# A nanobody against a syntaxin helix

A methionine, flexible and hydrophobic, sits at the middle of a helical binding site near the end of our target, a syntaxin N-terminal domain-containing protein from commelinid plants.

Target: MKEYNEASKLADDISSMIVDRGSLPQSGPEIMRHTSAIRRKITILGTRLDSLEALLSKIPPKSITDKELHKRQDTLSNLKSKAKQMAASFNMSNFANRAYL

Starting nanobody: EVQLVESGGGLVQTGGSLRLSCTASGSILRFLAMGWYRQVPGTQYELVAGITRNGNIMYEDSVKGRFTISRDNAKNTLYLQMNSLKPEDTGMYYCAGLYIVNGSISWGQGTQVTVSS

Structure prediction before any mutation:
Amino acid sequence: MKEYNEASKLADDISSMIVDRGSLPQSGPEIMRHTSAIRRKITILGTRLDSLEALLSKIPPKSITDKELHKRQDTLSNLKSKAKQMAASFNMSNFANRAYL
Amino acid sequence: EVQLVESGGGLVQTGGSLRLSCTASGSILRFLAMGWYRQVPGTQYELVAGITRNGNIMYEDSVKGRFTISRDNAKNTLYLQMNSLKPEDTGMYYCAGLYIVNGSISWGQGTQVTVSS
């Protein structure tokens, strides 16, 4: 499903940006813009996953095989778990960076 | 990769205490910060206590005065002393470490804490 692939790509992008933040100056406009961009993308990903969950619950039973339904459910579950872990990693990074100031 | 293994969870009555331990397979000095997260099902992971390599500590407001984070660098172990436990403290508790090198986070498998009324 194209929308699931787009959500997965966004999750990968967020993961890369969190890693890249460690190579930026600890303060100043560059890390502030980068941090804001990460926060916005996490919010967008959460909204997209909520939308996908809602759409999945509305699929008529006759319009999808059990195998395809389970595949989408598993993909969504994995993306939601990854999104929660990325948000947690971002949260600890913010704590660690403030402690150096 | 440093592996983290939690222990010390369990069932306890309101007002009780538990001590969580997190043993690392290597030096915890590789982490910029370590912490304890908890998850209530269906919610995001909440950082309840954290400690930086320099010894700076944070607590989530609802656990201040009741929980104490500490570490033993020689044993590569992180601790969470949990006193005056409430049913609201029920959840899966995870040890986590934020690597200095690339800013990635290593997670333990979690230990269940259940506080009955």

Every structure and binding effect here comes from prediction rather than laboratory testing. Numbering runs sequentially along each chain, not by an antibody scheme.

That methionine is the target's Met92, initially surrounded by the binder's Ala33, Tyr37, Leu98 and Ile105, while CDR2 covers the target's Phe95. Each trial mutates the parent, meaning the best nanobody so far.

## The rim and floor of the binding face

With Leu32→Met + Gly35→Val + Met58→Trp, predicted affinity sinks below the parent's. In CDR1, Leu32 rests against the target's Ala96 and Tyr100 and Gly35 grazes its Met92; in CDR2, Met58 meets its Phe95. The variant has no reliable pose. Added bulk may crowd the interface, but no single mutation can be blamed.

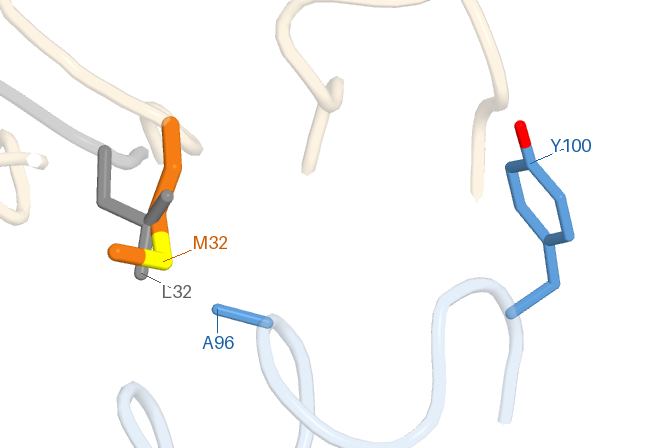
Leu32→Met near the target's Ala96 and Tyr100, with the old side chain gray, the new one orange and the target blue. Each close-up shows one of several predicted models, with close polar atoms joined by dashes; the text goes by what most predictions agree on, which may be fewer bonds.

After Ala96→Gln, at the base of CDR3, the modelled interface is less stable. The alanine only brushes the target's Met92, and glutamine leaves the pose uncertain. A longer, polar side chain probably fits poorly beside the methionine.

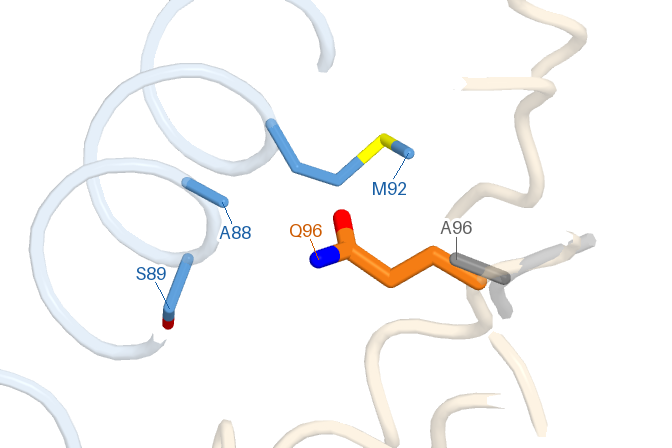
Ala96→Gln with the target's Ala88, Ser89 and Met92.

## The CDR loops along the helix

Ile28→Leu + Asn102→Ser + Gly103→Asn is predicted to bind about as well as the parent, which stays. Positions 28 (CDR1) and 102 (CDR3) make no lasting contact before or after. Position 103 goes from skimming the target's Ser89 to a backbone hydrogen bond with it, without evident net benefit.

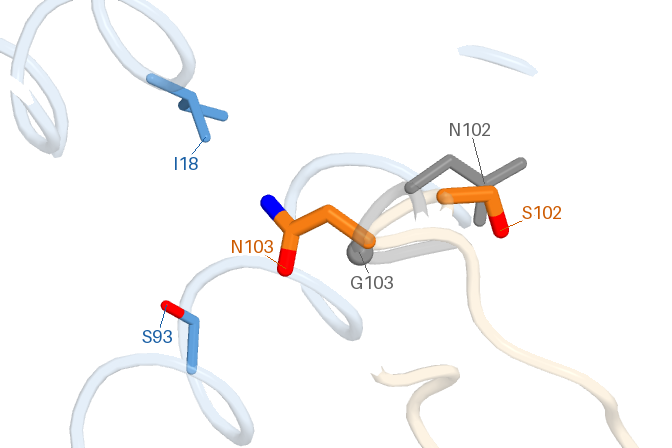
Gly103→Asn and Asn102→Ser, with the old binder laid onto the new pose and the target's Ile18 and Ser93 drawn.

The computed verdict on Asn56→Arg + Met58→Gly + Val101→Arg is improved binding, and all three carry forward. In CDR2, Asn56 hydrogen-bonds to the backbone of the target's Ala99; arginine instead bonds to the backbone of Phe95 and lies against Phe95 and Arg98. Gly58 gives up most of the methionine's contact with Phe95, and CDR3 position 101 stays clear of the target.

Elsewhere, the binder's Ala33 and Leu47 gain the target's Ala96 and Met92 respectively, while Leu32 loses Tyr100. Arginine's reach may help, though the credit belongs to the group.

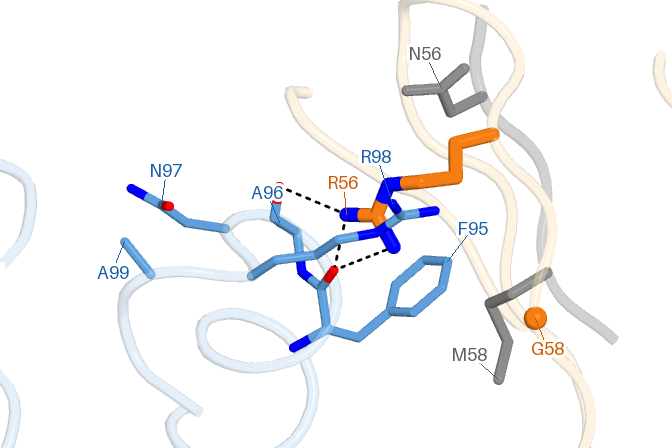
Asn56→Arg and Met58→Gly beside the target's Phe95 through Ala99.

Ile105→Leu appears beneficial to predicted binding and joins the parent. Both side chains at this CDR3 position touch the target's Ser89 and Met92, and the binder's Leu47 actually loses contact with Phe95. The contacts don't explain the gain; perhaps leucine, branching farther from the backbone, fits the helix better.

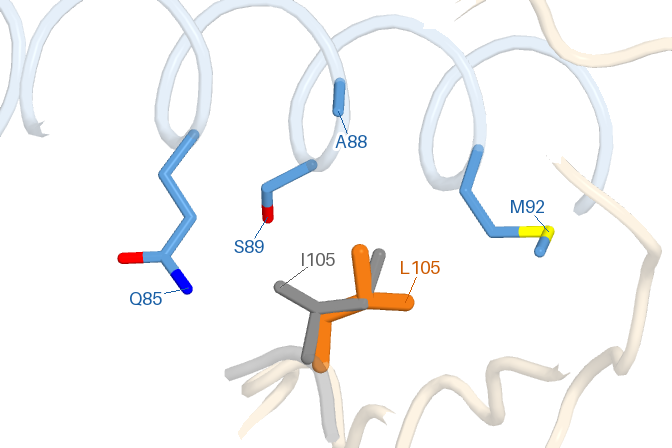
Ile105→Leu with the target's Gln85, Ala88, Ser89 and Met92.

## The CDR3 patch beside Met92

Calculations indicate that Ile51→Leu + Arg56→His + Leu98→Arg strongly disfavors complex formation. In the parent, CDR2's Ile51 grazes the target's Phe95, Arg56 bonds to that residue's backbone, and CDR3's Leu98 covers the target's Met92 and Ser93. No dependable pose survives. Histidine's shorter reach and a charge against the methionine are both plausible causes.

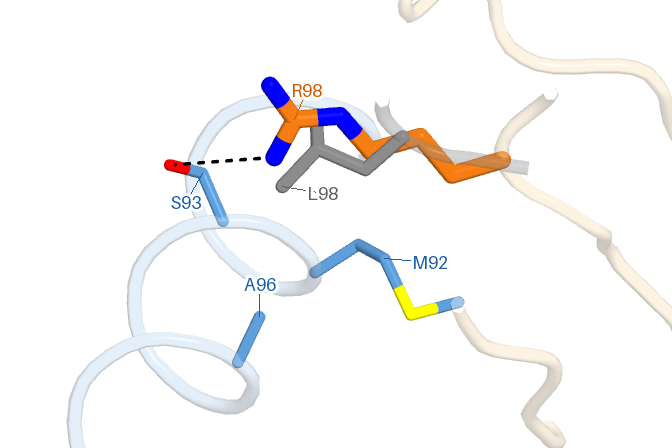
Leu98→Arg with the target's Met92, Ser93 and Ala96.

With Leu32→Trp + Ala96→Pro + Leu98→Phe, expected affinity falls far below the parent's. Yet contacts grow: Trp32 adds the target's Tyr100, Phe98 adds its Ala96, and the binder's Thr52 and Arg56 reach its Ala99. Pro96 skims Met92 as alanine did. These contacts don't account for the loss, though proline might distort the strand leading into CDR3.

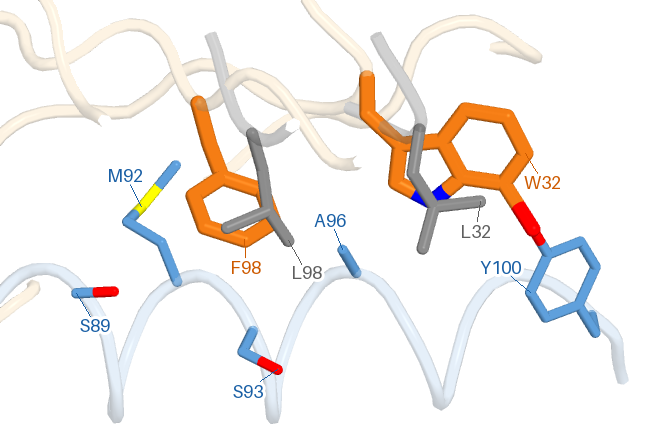
Leu98→Phe and Leu32→Trp with the target's Ser89, Met92, Ser93, Ala96 and Tyr100.

## CDR2 around Phe95

The interface after Thr52→Ala is predicted to be less stable. Both residues touch the target's Phe95, but alanine presumably covers less of the ring, and it lacks a hydroxyl that could support the loop.

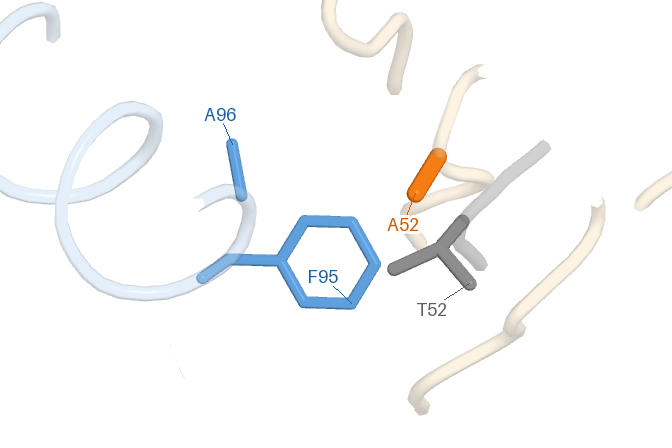
Thr52→Ala with the target's Phe95 and Ala96.

Against the parent, Arg56→Leu is computed to be weaker. Leucine touches the target's Ala99, as Thr52 now does, but gives up the hydrogen bond to Phe95's backbone and the packing against Arg98. Those interactions seem to outweigh any repulsion between the two arginines.

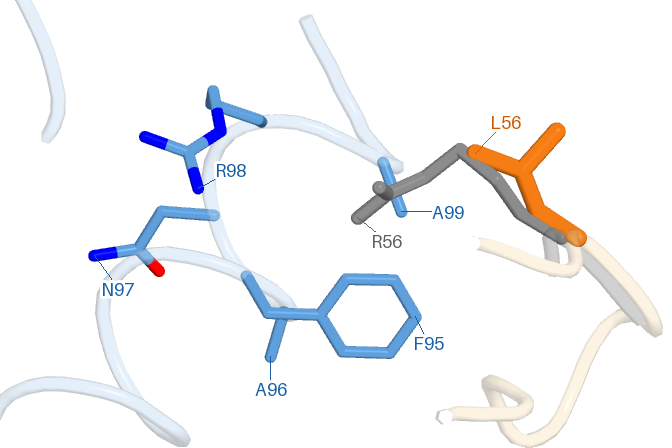
Arg56→Leu beside the target's Phe95 through Ala99.

## Both flanks of the site

The predicted verdict on Arg56→Asn + Ile57→Thr + Leu105→Ile is greatly reduced binding. The pose shifts: Asn56 loses the hydrogen bond and only grazes the target's Phe95, as position 57 does before and after. Ile105 keeps the target's Met92 but trades Ser89 for Ala88. Two reversions to starting residues come together here, and their costs may add up.

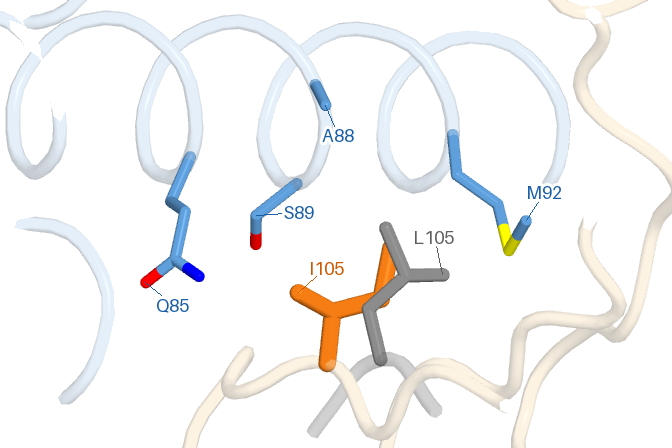
Leu105→Ile with the target's Gln85, Ala88, Ser89 and Met92.

Leu98→Glu appears severely detrimental to modelled binding. Leucine's contacts with the target's Met92 and Ser93 give way to an unresolved pose. This lone mutation suggests that the patch cannot compensate a carboxylate for the water it would shed.

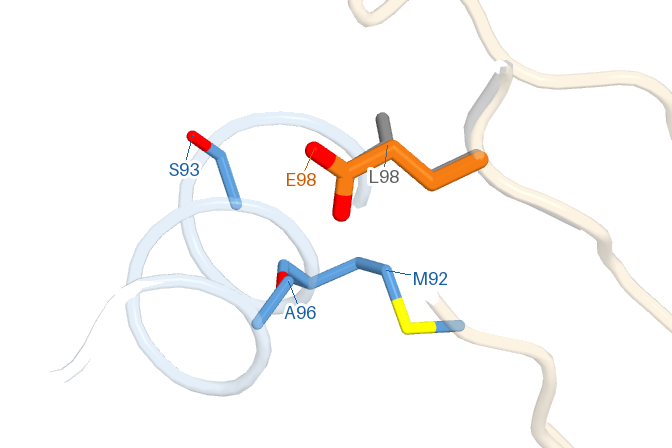
Leu98→Glu, laid onto the parent's pose, with the target's Met92, Ser93 and Ala96.

Calculations indicate that Asn54→Gly + Leu98→Trp + Asn102→Thr favors complex formation, making this the new parent. Trp98 keeps the target's Met92 and Ser93 and extends to its Ala96, which the binder's Leu32 releases. Positions 54 (CDR2) and 102 have no steady contact either way.

The broad ring is a likely contributor, but it is not tested alone, and Phe98 reached the same residues in a much poorer variant.

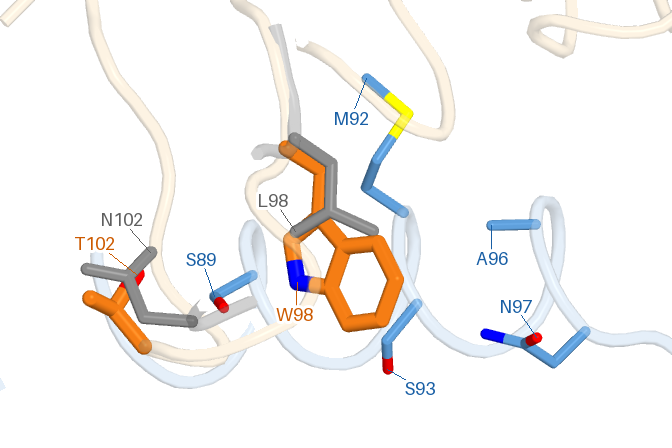
Leu98→Trp and Asn102→Thr with the target's Ser89, Met92, Ser93, Ala96 and Asn97.

With Arg56→Gly + Ser104→Leu + Leu105→Met, predicted affinity drops far below the parent's. Arg56, by now bonded to the backbones of the target's Phe95 and Ala96, yields to a glycine that merely brushes Phe95 and Ala99. In CDR3, position 104 loses its faint touch on the target's Ser89, and position 105 keeps Ser89 and Met92 but loses Ala88. The binder's Leu47 gains Asn91 and Phe95 on the target, apparently too little to compensate.

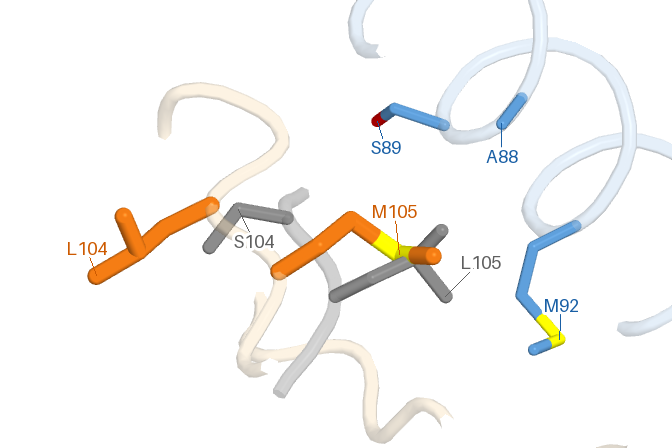
Leu105→Met and Ser104→Leu with the target's Ala88, Ser89 and Met92.

## The glycines facing the helix

After Gly50→Arg, the computed interface is much less stable. Glycine at this CDR2 position hardly meets the target's Phe95, whereas arginine presses against it. The binder's Leu47 gains the target's Asn91, but Arg56 loses its bond to Ala96. The long, charged side chain may disturb how the helix is seated.

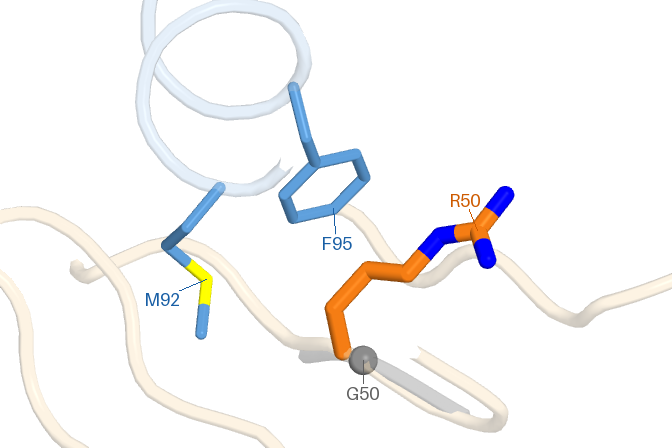
Gly50→Arg with the target's Met92 and Phe95.

Compared with the parent, Gly35→Arg + Gly103→Pro + Leu105→Val is predicted to be far weaker. No credible pose replaces the one in which Gly35 skims the target's Met92, Gly103's backbone bonds to Ser89, and Leu105 spans Ala88, Ser89 and Met92. Arginine's bulk, proline's missing backbone NH and valine's shorter reach could each contribute.

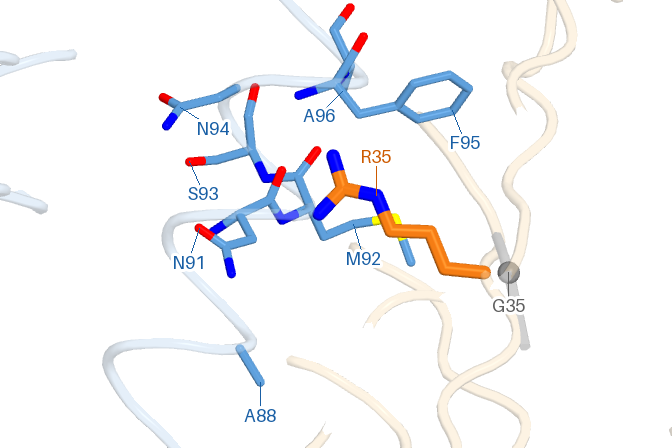
Gly35→Arg, laid onto the parent's pose, with the target's Ala88 and Asn91 through Ala96.

The modelled verdict on Met34→Ser + Gly35→Glu + Ser104→Arg is sharply reduced binding. Originally, positions 34 and 35 lightly touch the target's Met92, and 104 its Ser89; the variant has no trustworthy placement. Every replacement of Gly35 has accompanied a lost pose, suggesting limited room, though other mutations are always present.

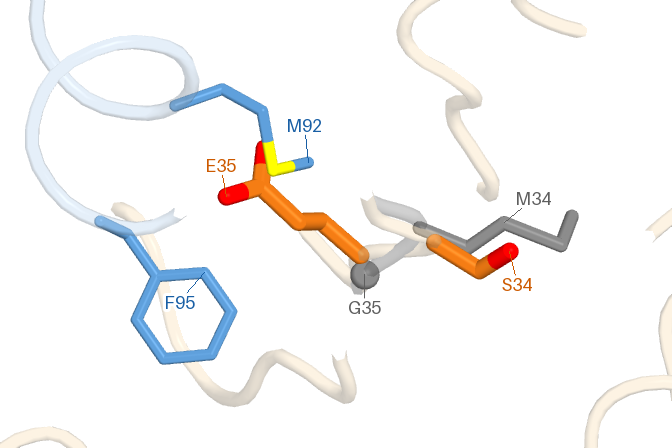
Gly35→Glu and Met34→Ser, laid onto the parent's pose, with the target's Met92 and Phe95.

## The assembled interface

The best design carries Asn54→Gly + Asn56→Arg + Met58→Gly + Leu98→Trp + Val101→Arg + Asn102→Thr + Ile105→Leu. It is predicted to bind far better than the start, with moderate confidence in its interface.

Final nanobody: EVQLVESGGGLVQTGGSLRLSCTASGSILRFLAMGWYRQVPGTQYELVAGITRGGRIGYEDSVKGRFTISRDNAKNTLYLQMNSLKPEDTGMYYCAGWYIRTGSLSWGQGTQVTVSS

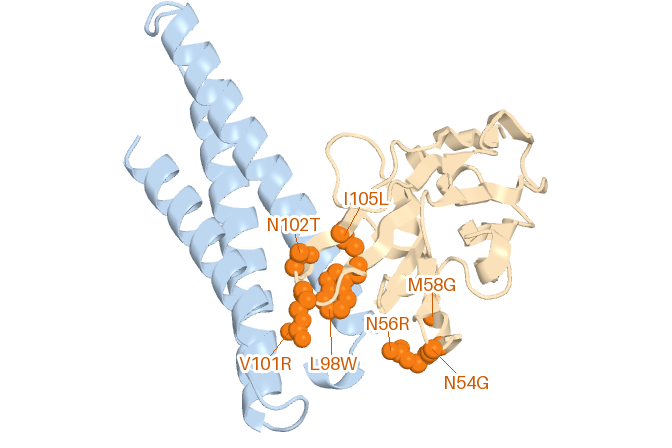
The final complex, with the target pale blue, the binder pale orange and side chains that differ from the start as orange spheres.

## What this target wants

The predictions favor a largely hydrophobic cradle for the target's Met92, built from the binder's Ala33, Tyr37, Leu47, Trp98 and Leu105. Leucine beats isoleucine at 105, and the best design has a broad aromatic at 98. Framework residues Tyr45 and Trp107 cover the target's Ala88, while Tyr37 bonds to its backbone and Gly103 to Ser89.

Around the target's Phe95, the predictions favor threonine over alanine at binder position 52, and a long hydrogen-bond donor, arginine, at 56. They argue against charge at binder position 98, glutamine at 96, arginine at 50 and, less certainly, anything larger than glycine at 35. Extra contacts alone are a poor guide to a better predicted fit.